Student: The patch to be covered on this target mixes things that want opposite partners. E73, E97 and D104 are acidic, R132 and R133 are basic, and L100, P101, L103 and L137 are greasy. How can one small binder satisfy all of them?

Tutor: By putting a suitable side chain opposite each one. The target is ribulose-phosphate 3-epimerase from Candidatus Bathyarchaeota archaeon, and most of this patch lies on its helices, with G138 in a loop. Every structure and outcome we discuss is a computer model's prediction, with no experiment behind it yet, so whether any of these designs really binds is unknown.

Student: Here are the two starting sequences.
Target: MLARLGGNADRVMLDLMDGRFVANTSLDFDFQLPSSFEYEAHLMVEDPSEYMEKLVDRVDWAILHIETLKNPEDEIHYFKENGFKVSLAANPGTHLEEILPHLDLLDGILVLTVNPGQHGAEFKPETLDKIRRLRGLGVTLPIEVDGGVNPDTILEIKNAGADVFACGSYLMRDDDVAKGIQSLRKVLGD
Starting binder, 66 residues: SLEEEIRALFEGGEIASILGDPALPENVAEVVRLYDATDSPEERDRYIRVLAKSAPFQAFLARRAQ

Computed backbone of the complex, before any changes:
Amino acid sequence: MLARLGGNADRVMLDLMDGRFVANTSLDFDFQLPSSFEYEAHLMVEDPSEYMEKLVDRVDWAILHIETLKNPEDEIHYFKENGFKVSLAANPGTHLEEILPHLDLLDGILVLTVNPGQHGAEFKPETLDKIRRLRGLGVTLPIEVDGGVNPDTILEIKNAGADVFACGSYLMRDDDVAKGIQSLRKVLGD
Amino acid sequence: SLEEEIRALFEGGEIASILGDPALPENVAEVVRLYDATDSPEERDRYIRVLAKSAPFQAFLARRAQ
């Protein structure tokens, strides 16, 4: 559902929730996606492979939760072979060590600063240590943050080493998304 | 290749010496310990690839060789 900041606001995250991995459900999207954006499917689902036909040729990125993958390398390869850029996501309580063995296969990493699938969940600043640890290793992959991104948090998130900011909750609280983007860019010094 | 060099060091018994070197950055040391802790050959290969691409580890190895 949400615009990216960290380069430009031309990428949109689509949240897919199956009511099993997370309590909420949001699997129904029957609208046409405008071709002017790059799309990410954030797959908060028990079995991401079930959604391949729904997503192929419609979205550019598949964001897979490491907690749902029984054979992470096979599933990452499956999505890459079907034309997706692949990111791994981890819930706030999931240790970074679960992602580290797969870094060489990834196009990006999603760090969640709130529990997934919960509207209004509390920002967990301790999760930014995952970003600092990745950068301390010399990891150069794009790192995206989802959850609690707003003018009060975005500079801390950027300073930890994040490149991409999913900020839908902040941007959707007003009807003027462009103003919200400007406010965030002003804090980043853009 | 740098991966082959790292594998040779690790299989050649140098892990303890590397981990004991105060010049080794802590975030890099964490990955070396993960390599040392696993019995999975596949996981070991992946950790070597992570370390081979790590600029801090590359710099550490270059200084250590001098």

Tutor: In the modelled complex, the binder's helix 3 sets N27 against the target's R133 and G136, E30 in a salt bridge with R133, V31 on L137 and L34 on E97. On helix 4, R46 pairs with E73 and also lies on P101, Y47 covers P101, R49 pairs with D104, and V50 sits on L103. S54, in the loop that follows, hydrogen-bonds to the backbone of L137, and P56 on helix 5 packs against L137 and G138. This design is our first reference.

Student: Start with E30 on helix 3. True or false: the E30L variant binds the target less tightly than the reference does.

Tutor: True, by prediction: it binds less tightly. E30 forms a salt bridge with the target's R133. Leucine has no charge to offer that arginine, which probably explains the loss, though the model gives no dependable placement for L30. The reference stays as it was.

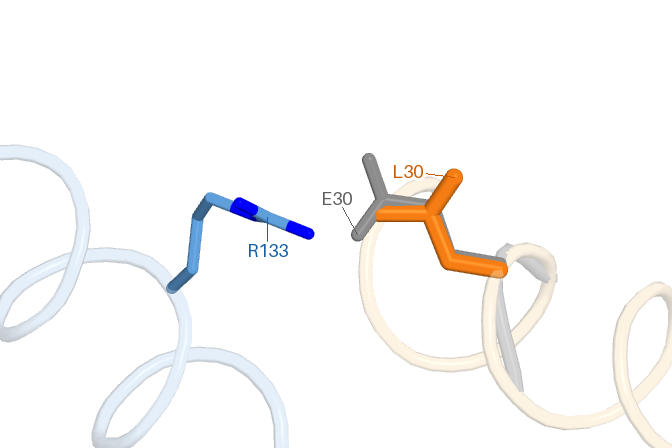
E30L, with the old side chain in gray, the new one in orange and the target's R133 in blue, laid onto the earlier design's pose. These views use one predicted model apiece and draw its polar contacts as dashes; the description keeps to bonds found in a majority of the models.

Student: Methionine is longer and more flexible. How would you rate E30M as a modification to the binder's binding?

Tutor: Harmful, most likely. The same salt bridge to R133 is at stake, and methionine is uncharged too. A more flexible greasy chain seems to be no substitute for the acid. The position of M30 is itself uncertain, and the reference is unchanged.

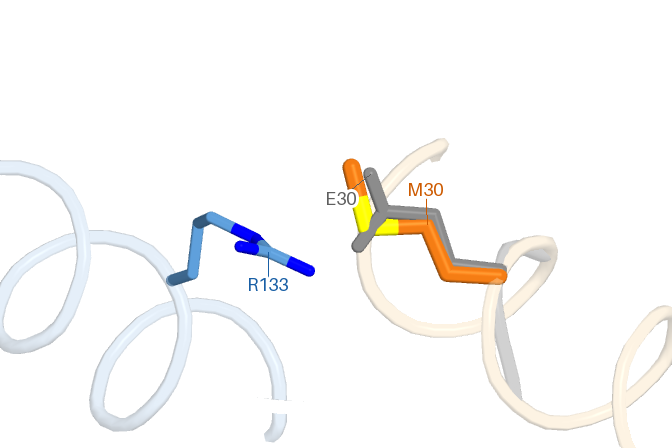
E30M beside the target's R133, laid onto the earlier design's pose.

Student: One turn further along helix 3, L34 lies against the target's E97. True or false: relative to the reference, L34I would favor binding.

Tutor: False; binding is predicted to be about the same. I34 touches E97 only lightly where L34 packed against it, and the binder's R46 loses its packing on E73. The contacts alone would suggest a small loss, so they don't explain the even result. The replacement isn't carried forward.

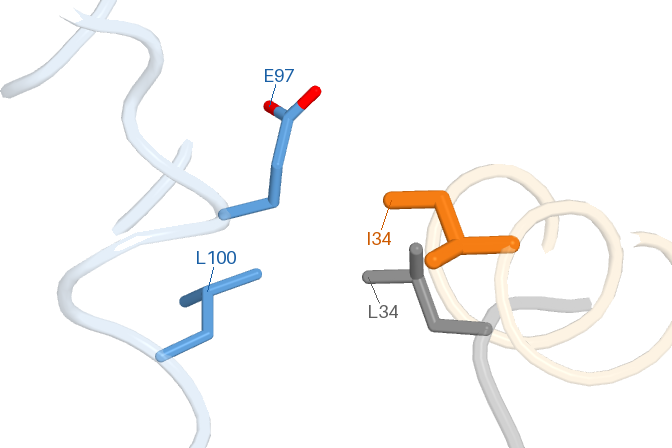
L34I near the target's E97 and L100.

Student: Now keep that replacement and add one on helix 5, where A55 just grazes the target's L137. How is binding affected by L34I/A55M?

Tutor: Negatively, according to the prediction. L34I alone came out even against this same reference, so the added A55M is the likelier source of the harm. Methionine is much bulkier than alanine and may not fit beside L137, but neither new side chain is placed with confidence. The reference stays.

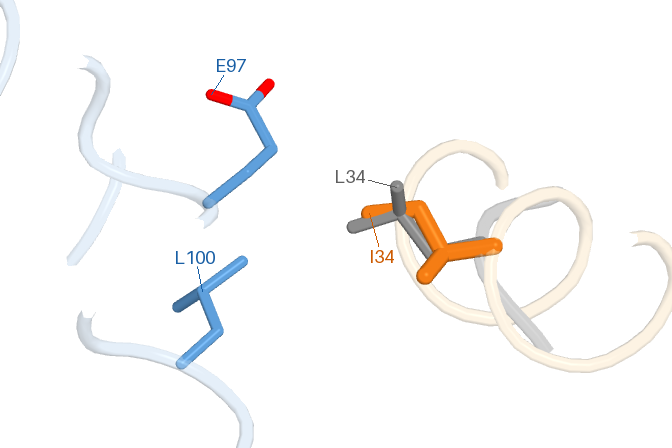
L34I, from the trial that pairs it with A55M, near the target's E97 and L100.

Student: Next come two neighbors on helix 4. With R46Q/Y47R, is binding to the target tightened or loosened?

Tutor: Loosened, by the look of the prediction. R46 had a salt bridge with the target's E73, packing on E73 and P101, and a hydrogen bond to the backbone of P101. Y47 also packed on P101. Glutamine is neutral, so the charge pairing with E73 can't survive, a plausible part of the loss. The two replacements came together, so their shares can't be separated, and neither new side chain has a reliable position. The reference is kept.

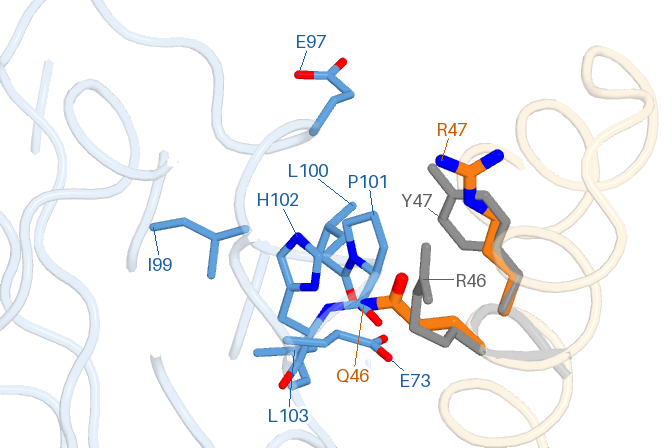
R46Q/Y47R among target residues including E73, P101 and L103, laid onto the earlier design's pose.

Student: Back on helix 3, N27 packs against the target's R133 and G136. What is the expected binding outcome of N27D relative to the reference?

Tutor: Likely improved. D27 still packs on G136, although its packing on R133 is no longer listed. Aspartate brings a negative charge close to two target arginines, R132 and R133, and that general attraction may be what helps; no distinct salt bridge is modelled. N27D is carried forward, so the reference now has D27.

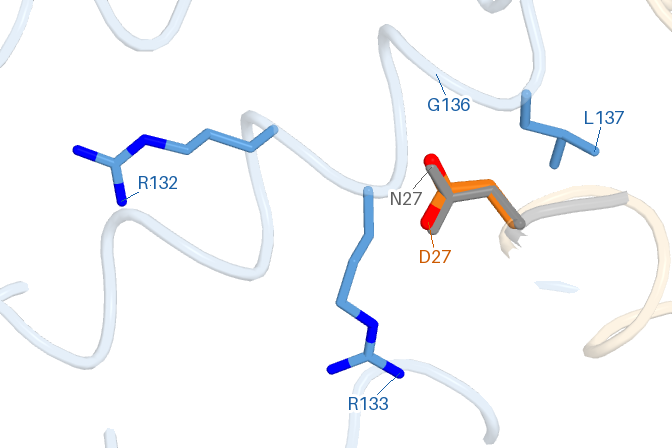
N27D beside the target's R132, R133, G136 and L137.

Student: With D27 in place, consider V28, which lightly touches the target's L137, together with E30. True or false: the V28S/E30R variant binds the target less tightly than the reference does.

Tutor: True, on the prediction: it binds less tightly. E30R swaps an acid for a base opposite the target's R133, so a salt bridge gives way to like charges, a likely contributor. V28S also replaces a greasy side chain with a small polar one, and its share is unknown. The model is unsure where either new side chain goes. D27 alone remains the change in the reference.

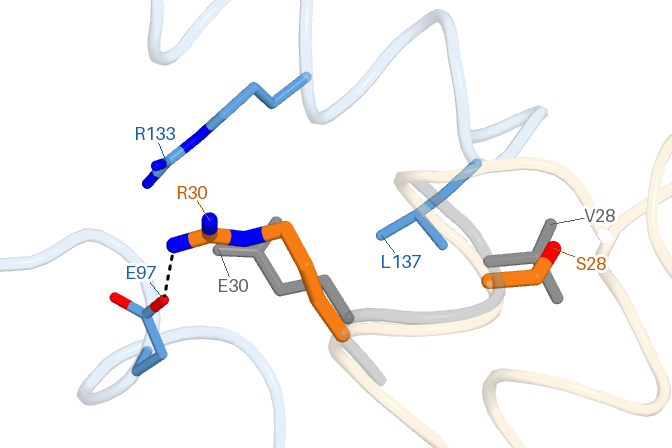
V28S/E30R near the target's E97, R133 and L137.

Student: R46 again, this time alone. Rate R46Y as a modification to the binder's binding.

Tutor: Harmful, most likely, and by a large margin. R46 packs on the target's E73 and P101 and forms a salt bridge with E73. Tyrosine could in principle lie against a proline, but it carries no positive charge for E73, which is the probable weakness. Y46 has no trustworthy placement, and the reference holds.

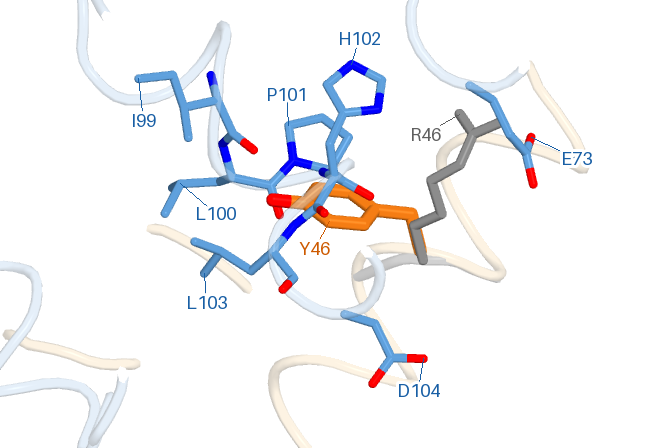
R46Y among target residues including E73, P101 and D104, laid onto the earlier design's pose.

Student: One turn further along helix 4 is V50, packed on the target's L103 and L137. True or false: relative to the reference, V50M would favor binding.

Tutor: False; it is predicted to disfavor binding, and strongly. Methionine is greasy as well, so polarity isn't the issue. Its longer side chain may be too big for the space between L103 and L137, though with M50 poorly placed in the model that is only an inference. The reference is unchanged.

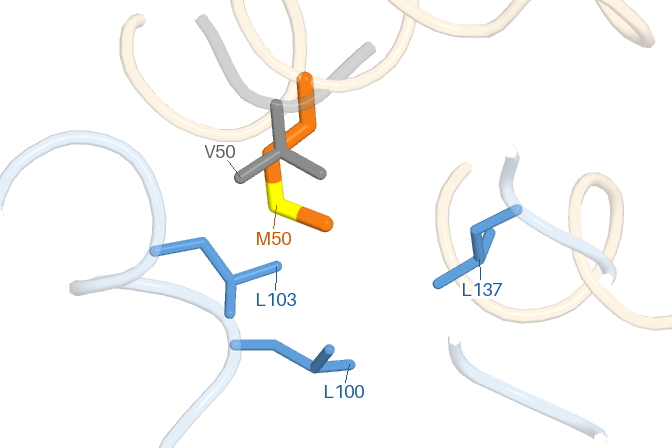
V50M near the target's L100, L103 and L137.

Student: How is binding affected by L34Q/S54N, one replacement on helix 3 and the other in the loop after helix 4?

Tutor: Negatively, and the predicted drop is large. L34 packs on the target's E97, while S54 packs on L137 and hydrogen-bonds to its backbone. Asparagine is larger than serine and may disturb that close contact, but L34Q could be just as responsible. Neither new side chain is confidently positioned, and the reference stays.

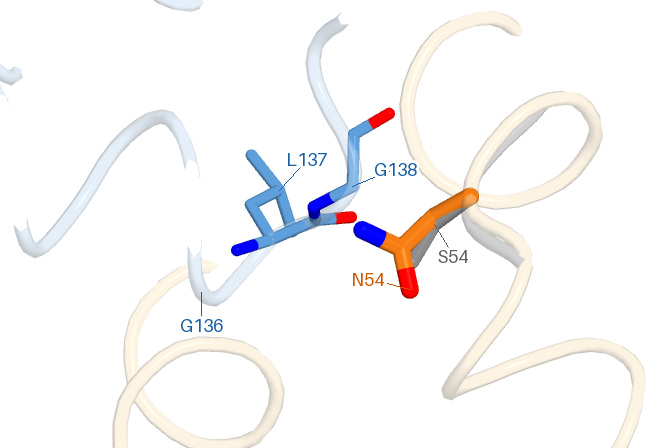
S54N, from the trial that pairs it with L34Q, near the target's G136, L137 and G138, laid onto the earlier design's pose.

Student: Return to position 27. With D27K, is binding to the target tightened or loosened?

Tutor: Loosened, it seems, and the predicted loss is large. D27 packs on the target's G136, close to R132 and R133. Lysine puts a positive charge near those arginines, so repulsion is a reasonable explanation, even though the model can't place K27 firmly. D27 stays in the reference.

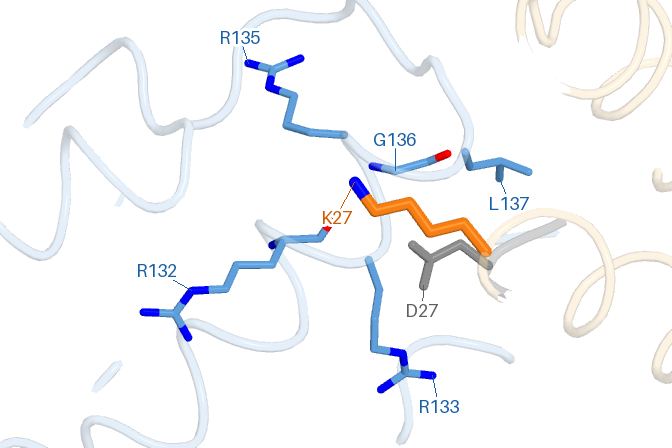
D27K among the target's R132, R133, R135, G136 and L137, laid onto the earlier design's pose.

Student: Neither G20 on helix 2 nor E43 on helix 4 has a steady contact with the target. What is the expected outcome of G20A/E43L relative to the reference?

Tutor: Likely improved, and by a large margin. L43 now packs on the target's P101, a greasy contact that E43 didn't make, and this may be part of the gain. A20 still has no steady contact with the target, so its contribution, if any, can't be read from the interface. Both replacements are carried forward, and the reference now has A20, D27 and L43.

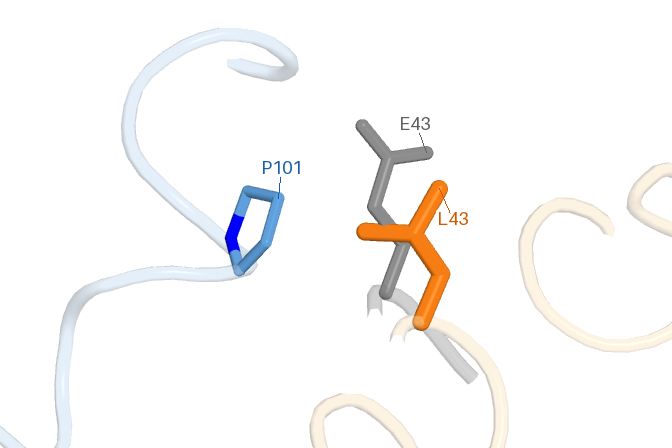
E43L, from the trial that pairs it with G20A, beside the target's P101.

Student: From that reference, take two helix 4 positions together. True or false: the R46L/V50I variant binds the target less tightly than the reference does.

Tutor: True, by prediction: it binds much less tightly. R46L removes the positive charge that pairs with the target's E73, a likely cause of harm. V50I changes the residue on L103 and L137, and this trial can't say what it does by itself. Neither new side chain is settled in the model, and the reference is kept.

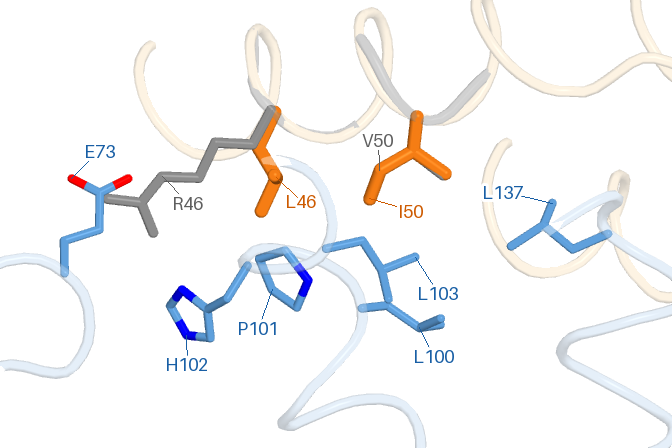
R46L/V50I among target residues including E73, P101, L103 and L137, laid onto the earlier design's pose.

Student: Rate Y47G/K53N, also on helix 4, as a modification to the binder's binding.

Tutor: Harmful, most likely, with a large predicted loss. Y47 packs on the target's P101, and glycine has no side chain to cover it, which probably matters. K53 only brushes D104 and G138, but K53N also removes a positive charge near an acid, so it may share the blame. The new residues have no reliable placement, and the reference stays.

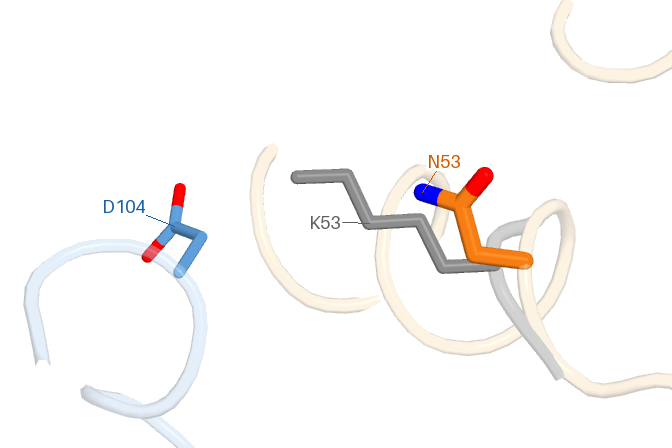
K53N, from the trial that pairs it with Y47G, near the target's D104.

Student: True or false: relative to the reference, D27P/V50I would favor binding.

Tutor: False; binding is predicted to be roughly unaffected. P27 keeps the packing on the target's R133 and G136 and adds L137. I50 keeps L103 and L137 and adds L100. Those extra contacts bring no overall gain, and the contacts don't say why. Perhaps they offset the lost charge of D27, but the pair can't settle that. Neither replacement is carried forward.

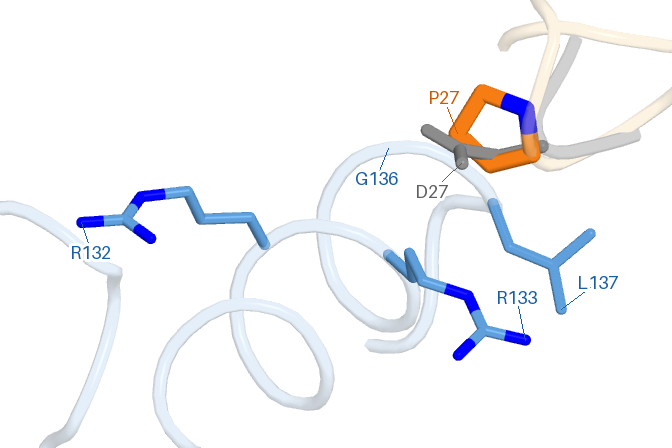
D27P, from the trial that pairs it with V50I, near the target's R132, R133, G136 and L137.

Student: So which design stands at the end?

Tutor: The one with G20A, N27D and E43L, predicted to bind far better than the starting design, with a confidently modelled interface.
Final binder: SLEEEIRALFEGGEIASILADPALPEDVAEVVRLYDATDSPELRDRYIRVLAKSAPFQAFLARRAQ

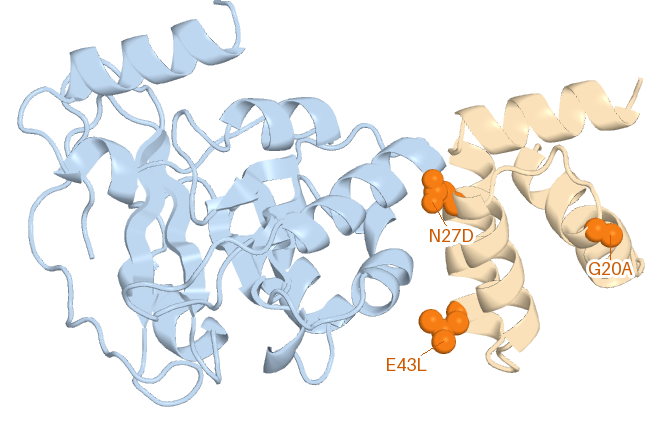
The whole final complex, with the target in pale blue, the binder in pale orange and the side chains that differ from the start as orange spheres.

Student: What, then, does this target want from a binder?

Tutor: The predictions favor matching charge first. Opposite the target's R133, position 30 should stay acidic: leucine and methionine each hurt alone, and arginine hurt alongside V28S. Position 27, near R132 and R133, favors aspartate over asparagine and strongly disfavors lysine; proline came out even, but only together with V50I. Opposite E73, position 46 favors arginine. Tyrosine alone was far worse, and glutamine and leucine failed in pairs.

Student: And the greasy part?

Tutor: P101 seems to welcome cover from Y47 and L43, though each was tested only with a partner replacement. Near L103 and L137, position 50 favors a compact branched side chain: valine works, isoleucine was tolerated beside D27P, and methionine was strongly disfavored. L34 can become isoleucine at no predicted cost. It's prudent to keep S54 and a small A55 near L137, with less certainty, since both were changed only in pairs. One weakness remains: the binder's E42 sits close to the target's E73, and E30 close to E97, like charges that a further design might try to relieve without giving up E30's salt bridge to R133.